The target is UDP-N-acetylglucosamine kinase from Domibacillus.

Target sequence: MKKIVFISGASGAGKTTLCEVLTTRISPAYRYEIAGIDMDEVYKFVDRRFSSRYGEQLYKLARQNTGSLTNNFLQNGIHTVFIFGIEVYNKQYVREVLACVEMDAQTQVYHFTLTPPKSKIIERLMKRQNKVPHWFHMHLLERQHYYDAKWTVPIDNSSLTPPETIDIILQKVIKTKGTDAFFIKPE

Starting minibinder sequence: SEARIRELKDILREAKAQLKGTEDALEAAGEGLRNEDFGNAEEARKFIKRFKKAIADSEELLAELEQ

In silico complex, binder last:
Amino acid sequence: MKKIVFISGASGAGKTTLCEVLTTRISPAYRYEIAGIDMDEVYKFVDRRFSSRYGEQLYKLARQNTGSLTNNFLQNGIHTVFIFGIEVYNKQYVREVLACVEMDAQTQVYHFTLTPPKSKIIERLMKRQNKVPHWFHMHLLERQHYYDAKWTVPIDNSSLTPPETIDIILQKVIKTKGTDAFFIKPE
Amino acid sequence: SEARIRELKDILREAKAQLKGTEDALEAAGEGLRNEDFGNAEEARKFIKRFKKAIADSEELLAELEQ
Repeated sequence: MKKIVFISGASGAGKTTLCEVLTTRISPAYRYEIAGIDMDEVYKFVDRRFSSRYGEQLYKLARQNTGSLTNNFLQNGIHTVFIFGIEVYNKQYVREVLACVEMDAQTQVYHFTLTPPKSKIIERLMKRQNKVPHWFHMHLLERQHYYDAKWTVPIDNSSLTPPETIDIILQKVIKTKGTDAFFIKPE
Repeated sequence: SEARIRELKDILREAKAQLKGTEDALEAAGEGLRNEDFGNAEEARKFIKRFKKAIADSEELLAELEQ
């Protein structure tokens, strides 16, 4: 059964570390049948200096490229693809990714949102880059609207280790059906 | 929940202060605005537009959560 797992979160919410744990510890333990895509790396193929402030057209391209990568993995024996991104926080952006994936009725889509409190995000940004960007509060506001949406599962990871967070997500993906909100019929 | 509402109110307050500061800087400097955080007057106008939209959407969300 093919599964696509979106993990959305603001900059500083912990997505990169989760992707590293997934691809260094979890995927090998599952005989390389699980892949992780960090969308921050996808949009940086064009410009390594890229910041989210200036990148709307690059974010759109990154969603398309992420969908194409996901499709290639699913067609080649990788049955579960995790997608970590700051630009998959709403239904339209998720659908832009999925439009590039050959899906069938058996394909399951899951969406999770990392929702640590603002203070934890600031702590992580200060440790990582020694400053909080001026766009930070606008960035949070644009995403806060969807934290309470019924089509995503919120995860407050403020007291969880990265392996614990991935384990919770894996348990939910195994035990639950994906959401119909993102299903796009195959063409 | 009450904690979710308090967090959103805090973020809204900070965002509104940043919007006010950006608007004041643009008014004071006009087309000569240069700022490390948002660059120039054209970038400031883009941020003002995005801030206003994000604030309006978040105020609508806050109203829904408080019901």

All structures and effects on binding described here are computed predictions, not laboratory measurements.

## Step 1: Ile11 and Ala54

The binder gets valine in place of Ile11 in its first helix and histidine in place of Ala54 in its second. Both original residues touch target Leu141, and Ile11 also meets Leu140 and Gln144.

Predicted engagement with the target fades, so the starting design remains the parent, the best design so far. Val11 no longer reaches Gln144, while His54 adds contact with target Glu142. Shortening one side chain or crowding Leu141 with the other could be responsible.

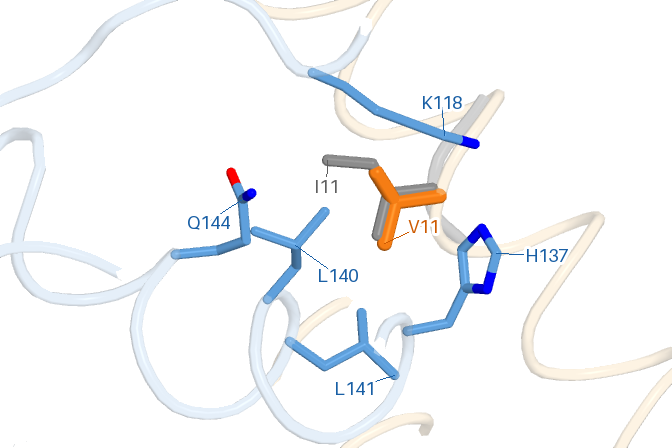
Valine in place of Ile11 (old side chain gray, new orange), with target residues including Leu140, Leu141 and Gln144 in blue. The close-ups each come from a single predicted structure, whose polar contacts are dashed; the text counts only contacts that most of the models share.

## Step 2: Leu12 and Asp37

Alanine goes in place of Leu12, which rests on target Leu141, and asparagine in place of Asp37, a loop residue against target His134.

The binder's modelled hold tightens, and both substitutions carry forward. Ala12 only grazes Leu141, while Asn37 stays against His134 and can hydrogen-bond to it. A neutral amide may suit this spot, though either change could supply the gain.

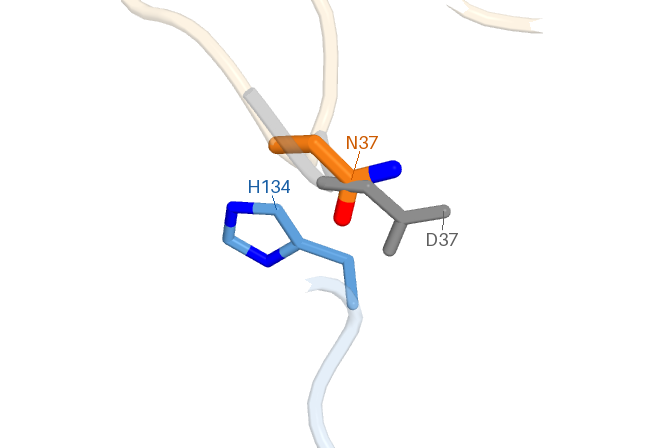
Asparagine in place of Asp37, beside target His134.

## Step 3: Ile11 and Arg50

The binder takes leucine in place of Ile11 and histidine in place of Arg50. Ile11 touches target Lys118, Leu140, Leu141 and Gln144; Arg50 lies along target Met138 and forms a salt bridge with Glu142.

Binding is expected to fall far below the parent's. Leu11 trades Lys118 for target His137, and His50 makes a hydrogen bond instead of the salt bridge. Histidine is shorter and mostly uncharged, so it is probably a poor substitute opposite an acid.

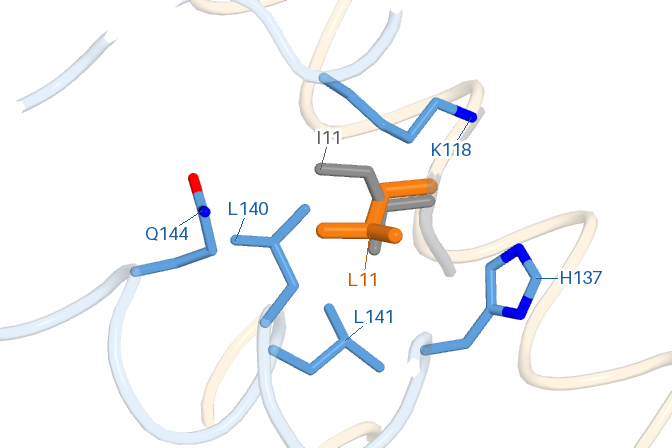
Leucine in place of Ile11, among target Lys118, His137, Leu140, Leu141 and Gln144.

## Step 4: Asp10 and Arg50

Glutamate goes in place of Asp10 and lysine in place of Arg50. The originals form salt bridges with target Lys118 and Glu142, respectively.

The predicted effect on affinity is detrimental, and the parent stays. Both bridges survive, and binder Asp57 even gains contact with target His145, so the contacts do not explain the decline. Side-chain geometry may matter as well as charge.

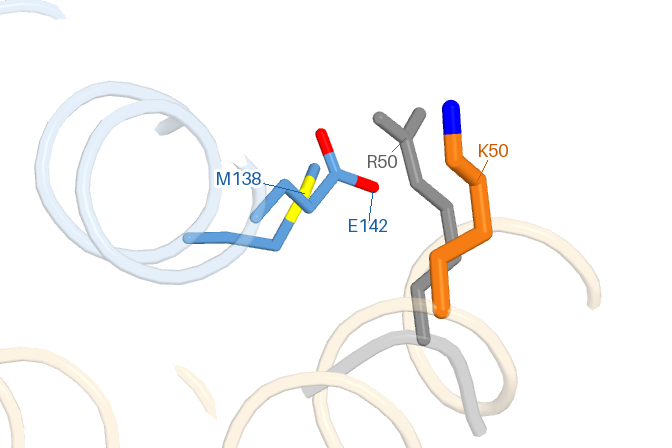
Lysine in place of Arg50, with target Met138 and Glu142.

## Step 5: Glu14 and Phe47

This step puts lysine in place of Glu14, which touches target His137, and aspartate in place of Phe47, which covers target His134, Trp135 and Met138.

Modelled engagement fades sharply, and the pair is dropped. No reliable bound arrangement emerges. Aspartate offers a small charged group where a ring met largely nonpolar surface, and Lys14 may repel nearby target Lys118.

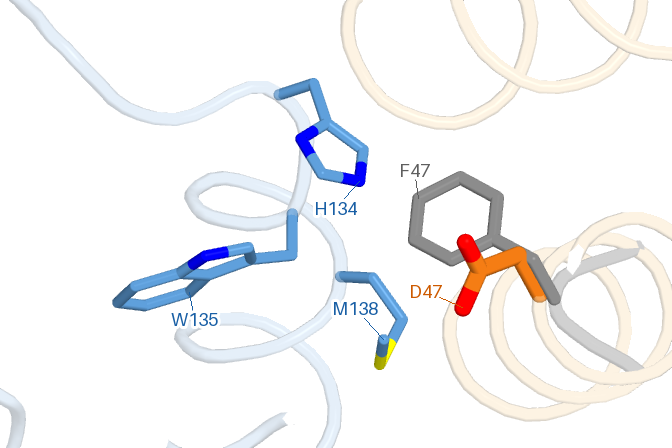
Aspartate in place of Phe47, overlaid on the parent's pose with target His134, Trp135 and Met138.

## Step 6: Ala12 and Gln18

The first helix gets threonine in place of Ala12, which brushes target Leu141, and leucine in place of Gln18, which hydrogen-bonds to target His137.

The predicted hold tightens, making this variant the parent. Thr12 remains marginal, and Leu18 rests on His137 without a hydrogen bond. Binder Glu14 now bonds to His137 and forms a salt bridge with target Lys118. This exchange of polar partners may outweigh small losses in packing nearby.

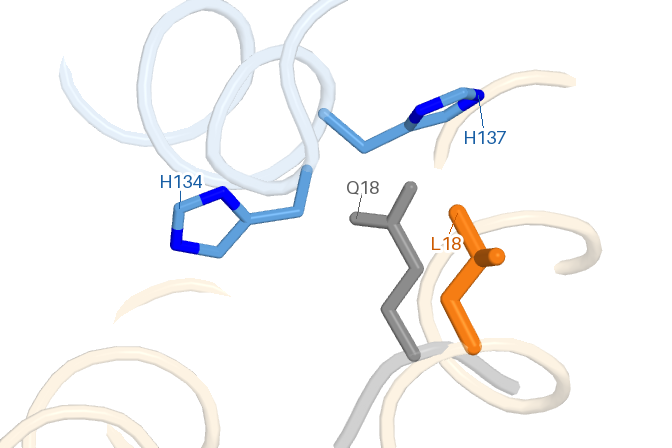
Leucine in place of Gln18, near target His134 and His137.

## Step 7: Ile11 and Ile55

Histidine goes in place of Ile11, which contacts target Lys118, Leu140 and Leu141, and tryptophan in place of Ile55, which just reaches Leu141.

Expected binding drops steeply, so the parent is kept. The model cannot place this variant with confidence. A polar ring probably fits the two target leucines badly, and tryptophan may be too bulky.

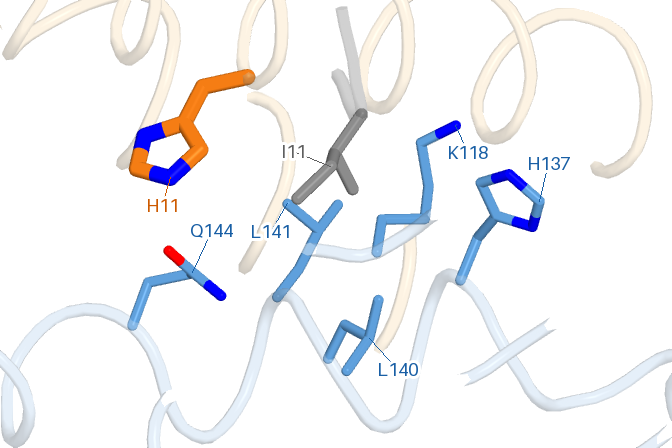
Histidine in place of Ile11, overlaid on the parent's pose near target Leu140 and Leu141.

## Step 8: Phe38 and Arg50

The binder receives methionine in place of Phe38, a loop residue touching target His134, and serine in place of Arg50, the partner of target Met138 and Glu142.

The computed effect on affinity is strongly detrimental, and neither is retained. How this variant docks is uncertain. Serine has neither arginine's reach nor its charge, and losing the loop's aromatic ring may add to the cost.

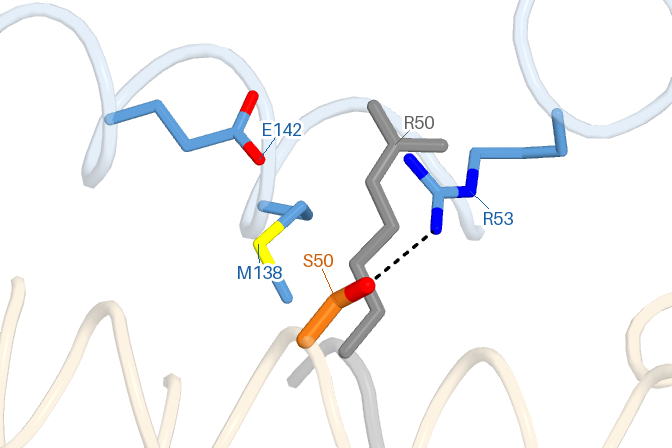
Serine in place of Arg50, with target Arg53, Met138 and Glu142.

## Step 9: Leu8 and Ala54

Arginine goes in place of Leu8, which leans on target Gln144, and leucine in place of Ala54, which skims target Met138, Leu141 and Glu142.

Predicted engagement weakens greatly, leaving the parent unchanged. No dependable complex is found. Together with step 1, this suggests limited room at position 54, although the new charge at position 8 could also be responsible.

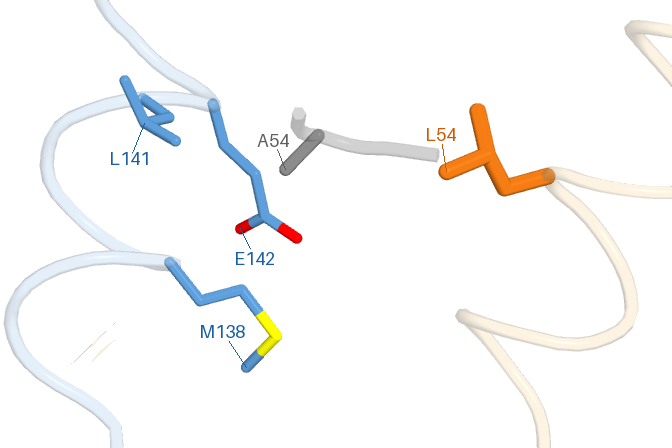
Leucine in place of Ala54, overlaid on the parent's pose with target Met138, Leu141 and Glu142.

## Step 10: Asp57 and Ser58

The second helix takes lysine in place of Asp57, lightly touching target His145, and glutamine in place of Ser58, which sits against target Leu141.

The modelled hold loosens considerably, and the pair is discarded. Lys57 makes a backbone hydrogen bond with His145, and Gln58 extends to target Gln144. However, binder Glu7 leaves target Pro117, and Glu14 loses its bond to His137. The longer side chains may unsettle the first helix's fit.

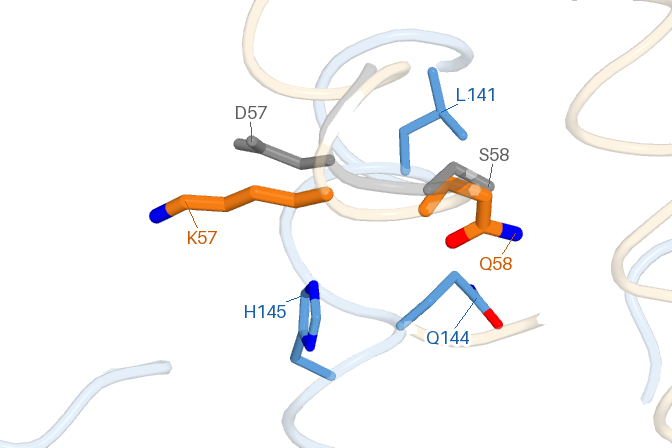
Glutamine in place of Ser58 and lysine in place of Asp57, with target Leu141, Gln144 and His145.

## Step 11: Thr12 and Phe51

Alanine returns in place of Thr12, at the fringe of target Leu141, and leucine goes in place of Phe51, which contacts target His137 and Met138.

Binding is expected to increase, and this becomes the parent. Ala12 remains peripheral, and Leu51 keeps only Met138. Binder Ala54 settles back onto Leu141, while Glu14 exchanges its polar bonds for packing against His137. The smaller side chains may let the helices seat better, but their contributions cannot be separated.

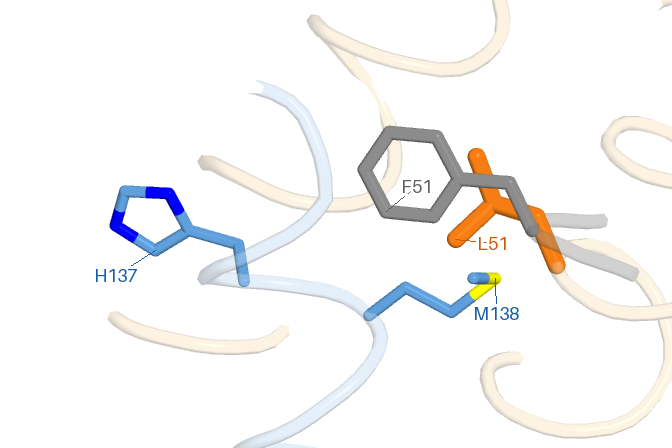
Leucine in place of Phe51, beside target His137 and Met138.

## Step 12: Glu14 and Arg50

This step puts tryptophan in place of Glu14, which lies against target His137, and alanine in place of Arg50, which spans target Met138 and Glu142.

The predicted effect on affinity is severely detrimental, so the parent stands. The variant has no trustworthy placement. Alanine cannot form the salt bridge, and tryptophan may crowd His137.

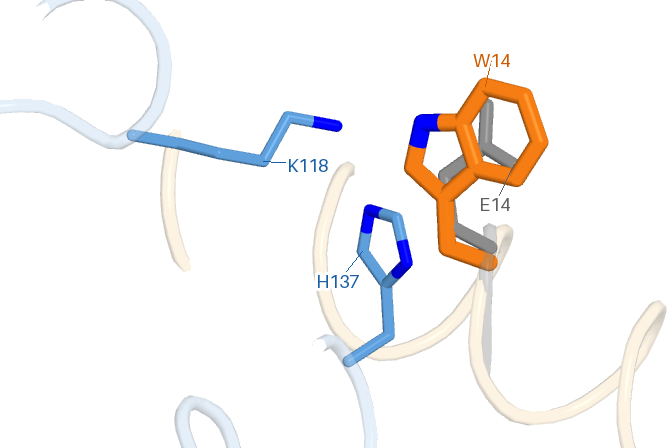
Tryptophan in place of Glu14, overlaid on the parent's pose with target Lys118 and His137.

## Step 13: Glu7 and Leu51

The binder gets arginine in place of Glu7, which touches target Pro117 and hydrogen-bonds to the Lys118 backbone, and proline in place of Leu51, against target Met138.

Computed engagement fades markedly, and both are set aside. The binder shifts: Arg7 pairs with target Asp148, while binder Arg4 loses its hold on target Gln144 and Tyr147. Pro51 still touches Met138. The new arginine may compete with Arg4, and proline probably distorts the helix.

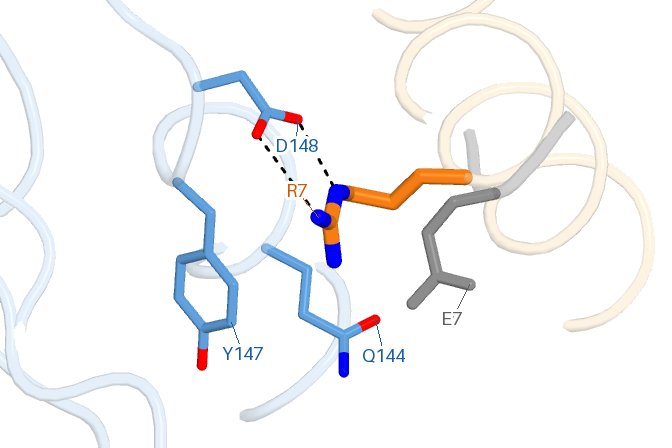
Arginine in place of Glu7, with the parent overlaid on the new pose near target Gln144, Tyr147 and Asp148.

## Step 14: Arg4 and Asp10

Asparagine goes in place of both Arg4 and Asp10. Arg4 hydrogen-bonds to target Gln144's backbone and side chain, rests on Tyr147 and forms a salt bridge with Asp148; Asp10 pairs with target Lys118.

The predicted hold loosens greatly, and the parent remains. Asn4 only brushes Tyr147, and Asn10 keeps just a hydrogen bond to Lys118. New packing by binder Glu7 and Ile11 on Tyr147 apparently cannot compensate for the lost charge pairs.

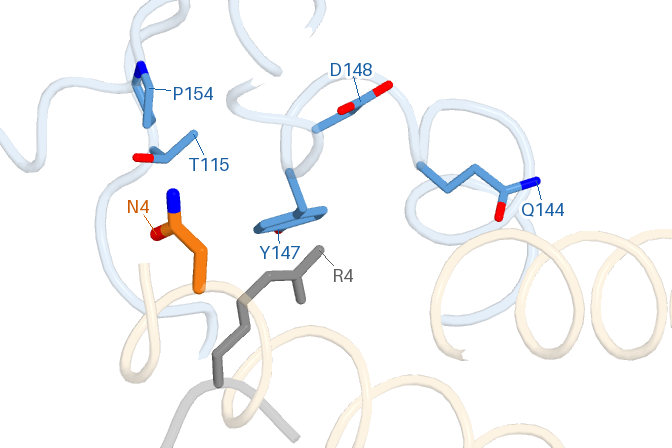
Asparagine in place of Arg4, near target Gln144, Tyr147 and Asp148.

## Step 15: Phe47 and Arg50

The second helix receives asparagine in place of Phe47 and tyrosine in place of Arg50. Together, the originals cover target His134, Trp135, Met138 and Glu142.

Binding is expected to decrease sharply, so neither carries forward. The model finds no convincing complex. Asparagine probably leaves the nonpolar patch poorly covered, and tyrosine offers Glu142 no positive charge.

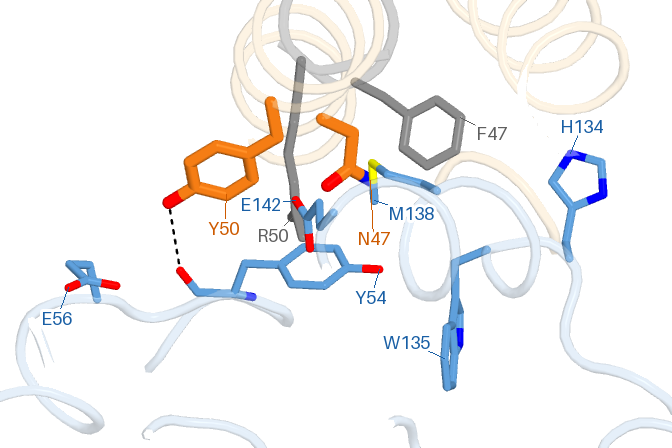
Tyrosine in place of Arg50 and asparagine in place of Phe47, near target His134, Trp135, Met138 and Glu142.

## Step 16: Arg4 and Asn37

Serine goes in place of Arg4, the partner of target Gln144, Tyr147 and Asp148, and leucine in place of Asn37, which hydrogen-bonds to target His134.

The modelled effect on affinity is heavily detrimental, and the parent is retained. The bound position is unresolved. Serine is probably too short for arginine's network, and leucine's side chain cannot hydrogen-bond.

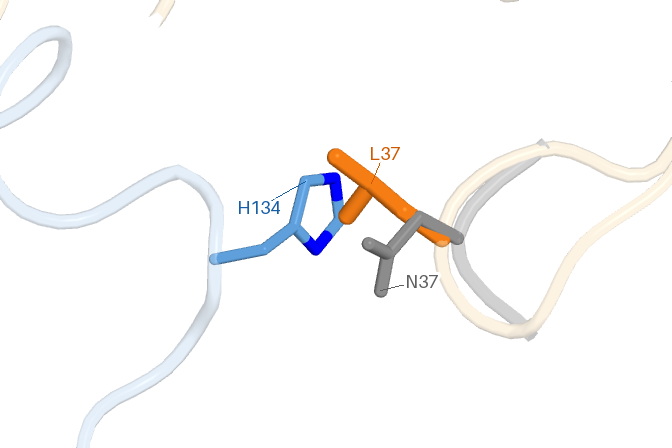
Leucine in place of Asn37, overlaid on the parent's pose beside target His134.

## Step 17: Arg4 and Leu61

The binder takes leucine in place of Arg4, bonded to target Gln144 and Asp148, and serine in place of Leu61, which rests on target Gln144 and His145.

Predicted engagement falls steeply, and the parent stays. No credible docking results. Both changes probably weaken the same end of the site, one removing polar bonds and the other packing surface.

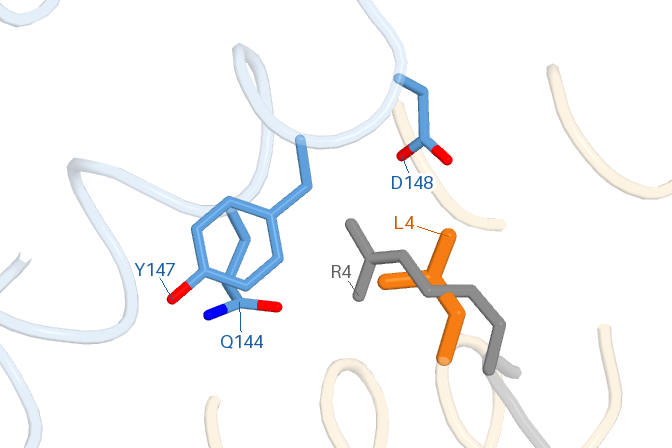
Leucine in place of Arg4, overlaid on the parent's pose with target Gln144, Tyr147 and Asp148.

## What the predictions favor

The best design comes from step 11, with a confidently modelled interface and far better predicted binding than the start. It carries alanine in place of Leu12, leucine in place of Gln18, asparagine in place of Asp37 and leucine in place of Phe51.

Final sequence: SEARIRELKDIAREAKALLKGTEDALEAAGEGLRNENFGNAEEARKFIKRLKKAIADSEELLAELEQ

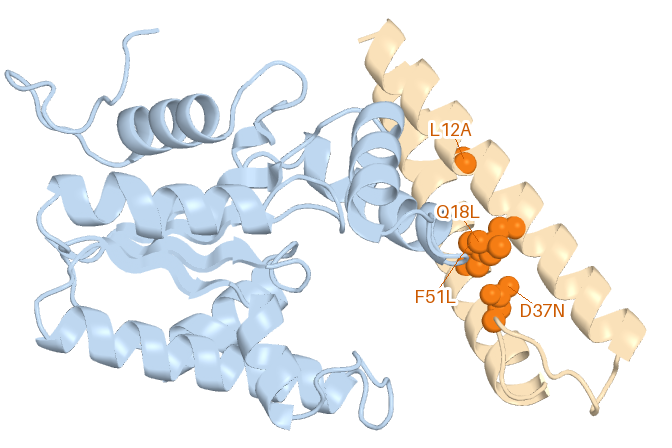
The final complex, with the target pale blue, the binder pale orange and side chains that differ from the start as orange spheres.

Because substitutions come in pairs, preferences at single positions are inferences. The predictions favor arginine at binder position 4, facing target Gln144, Tyr147 and Asp148, and at 50, facing Met138 and Glu142. Every variant replacing either fares worse, even the one with lysine at 50. They also favor acidic binder residues at 7, 10 and 14, along target Pro117, Lys118 and His137, and a neutral hydrogen-bonding amide at 37, beside His134.

For packing, the predictions favor binder Ile11 on the target's two leucines, an aromatic ring at 47 over Trp135 and Met138, and leucines at 8, 51 and 61. Small side chains suit binder positions 12, 54 and 58, around target Leu141. The changes to avoid are added bulk around that leucine, polar groups at 11 or 47, reversed charges near Lys118 and proline within the second helix.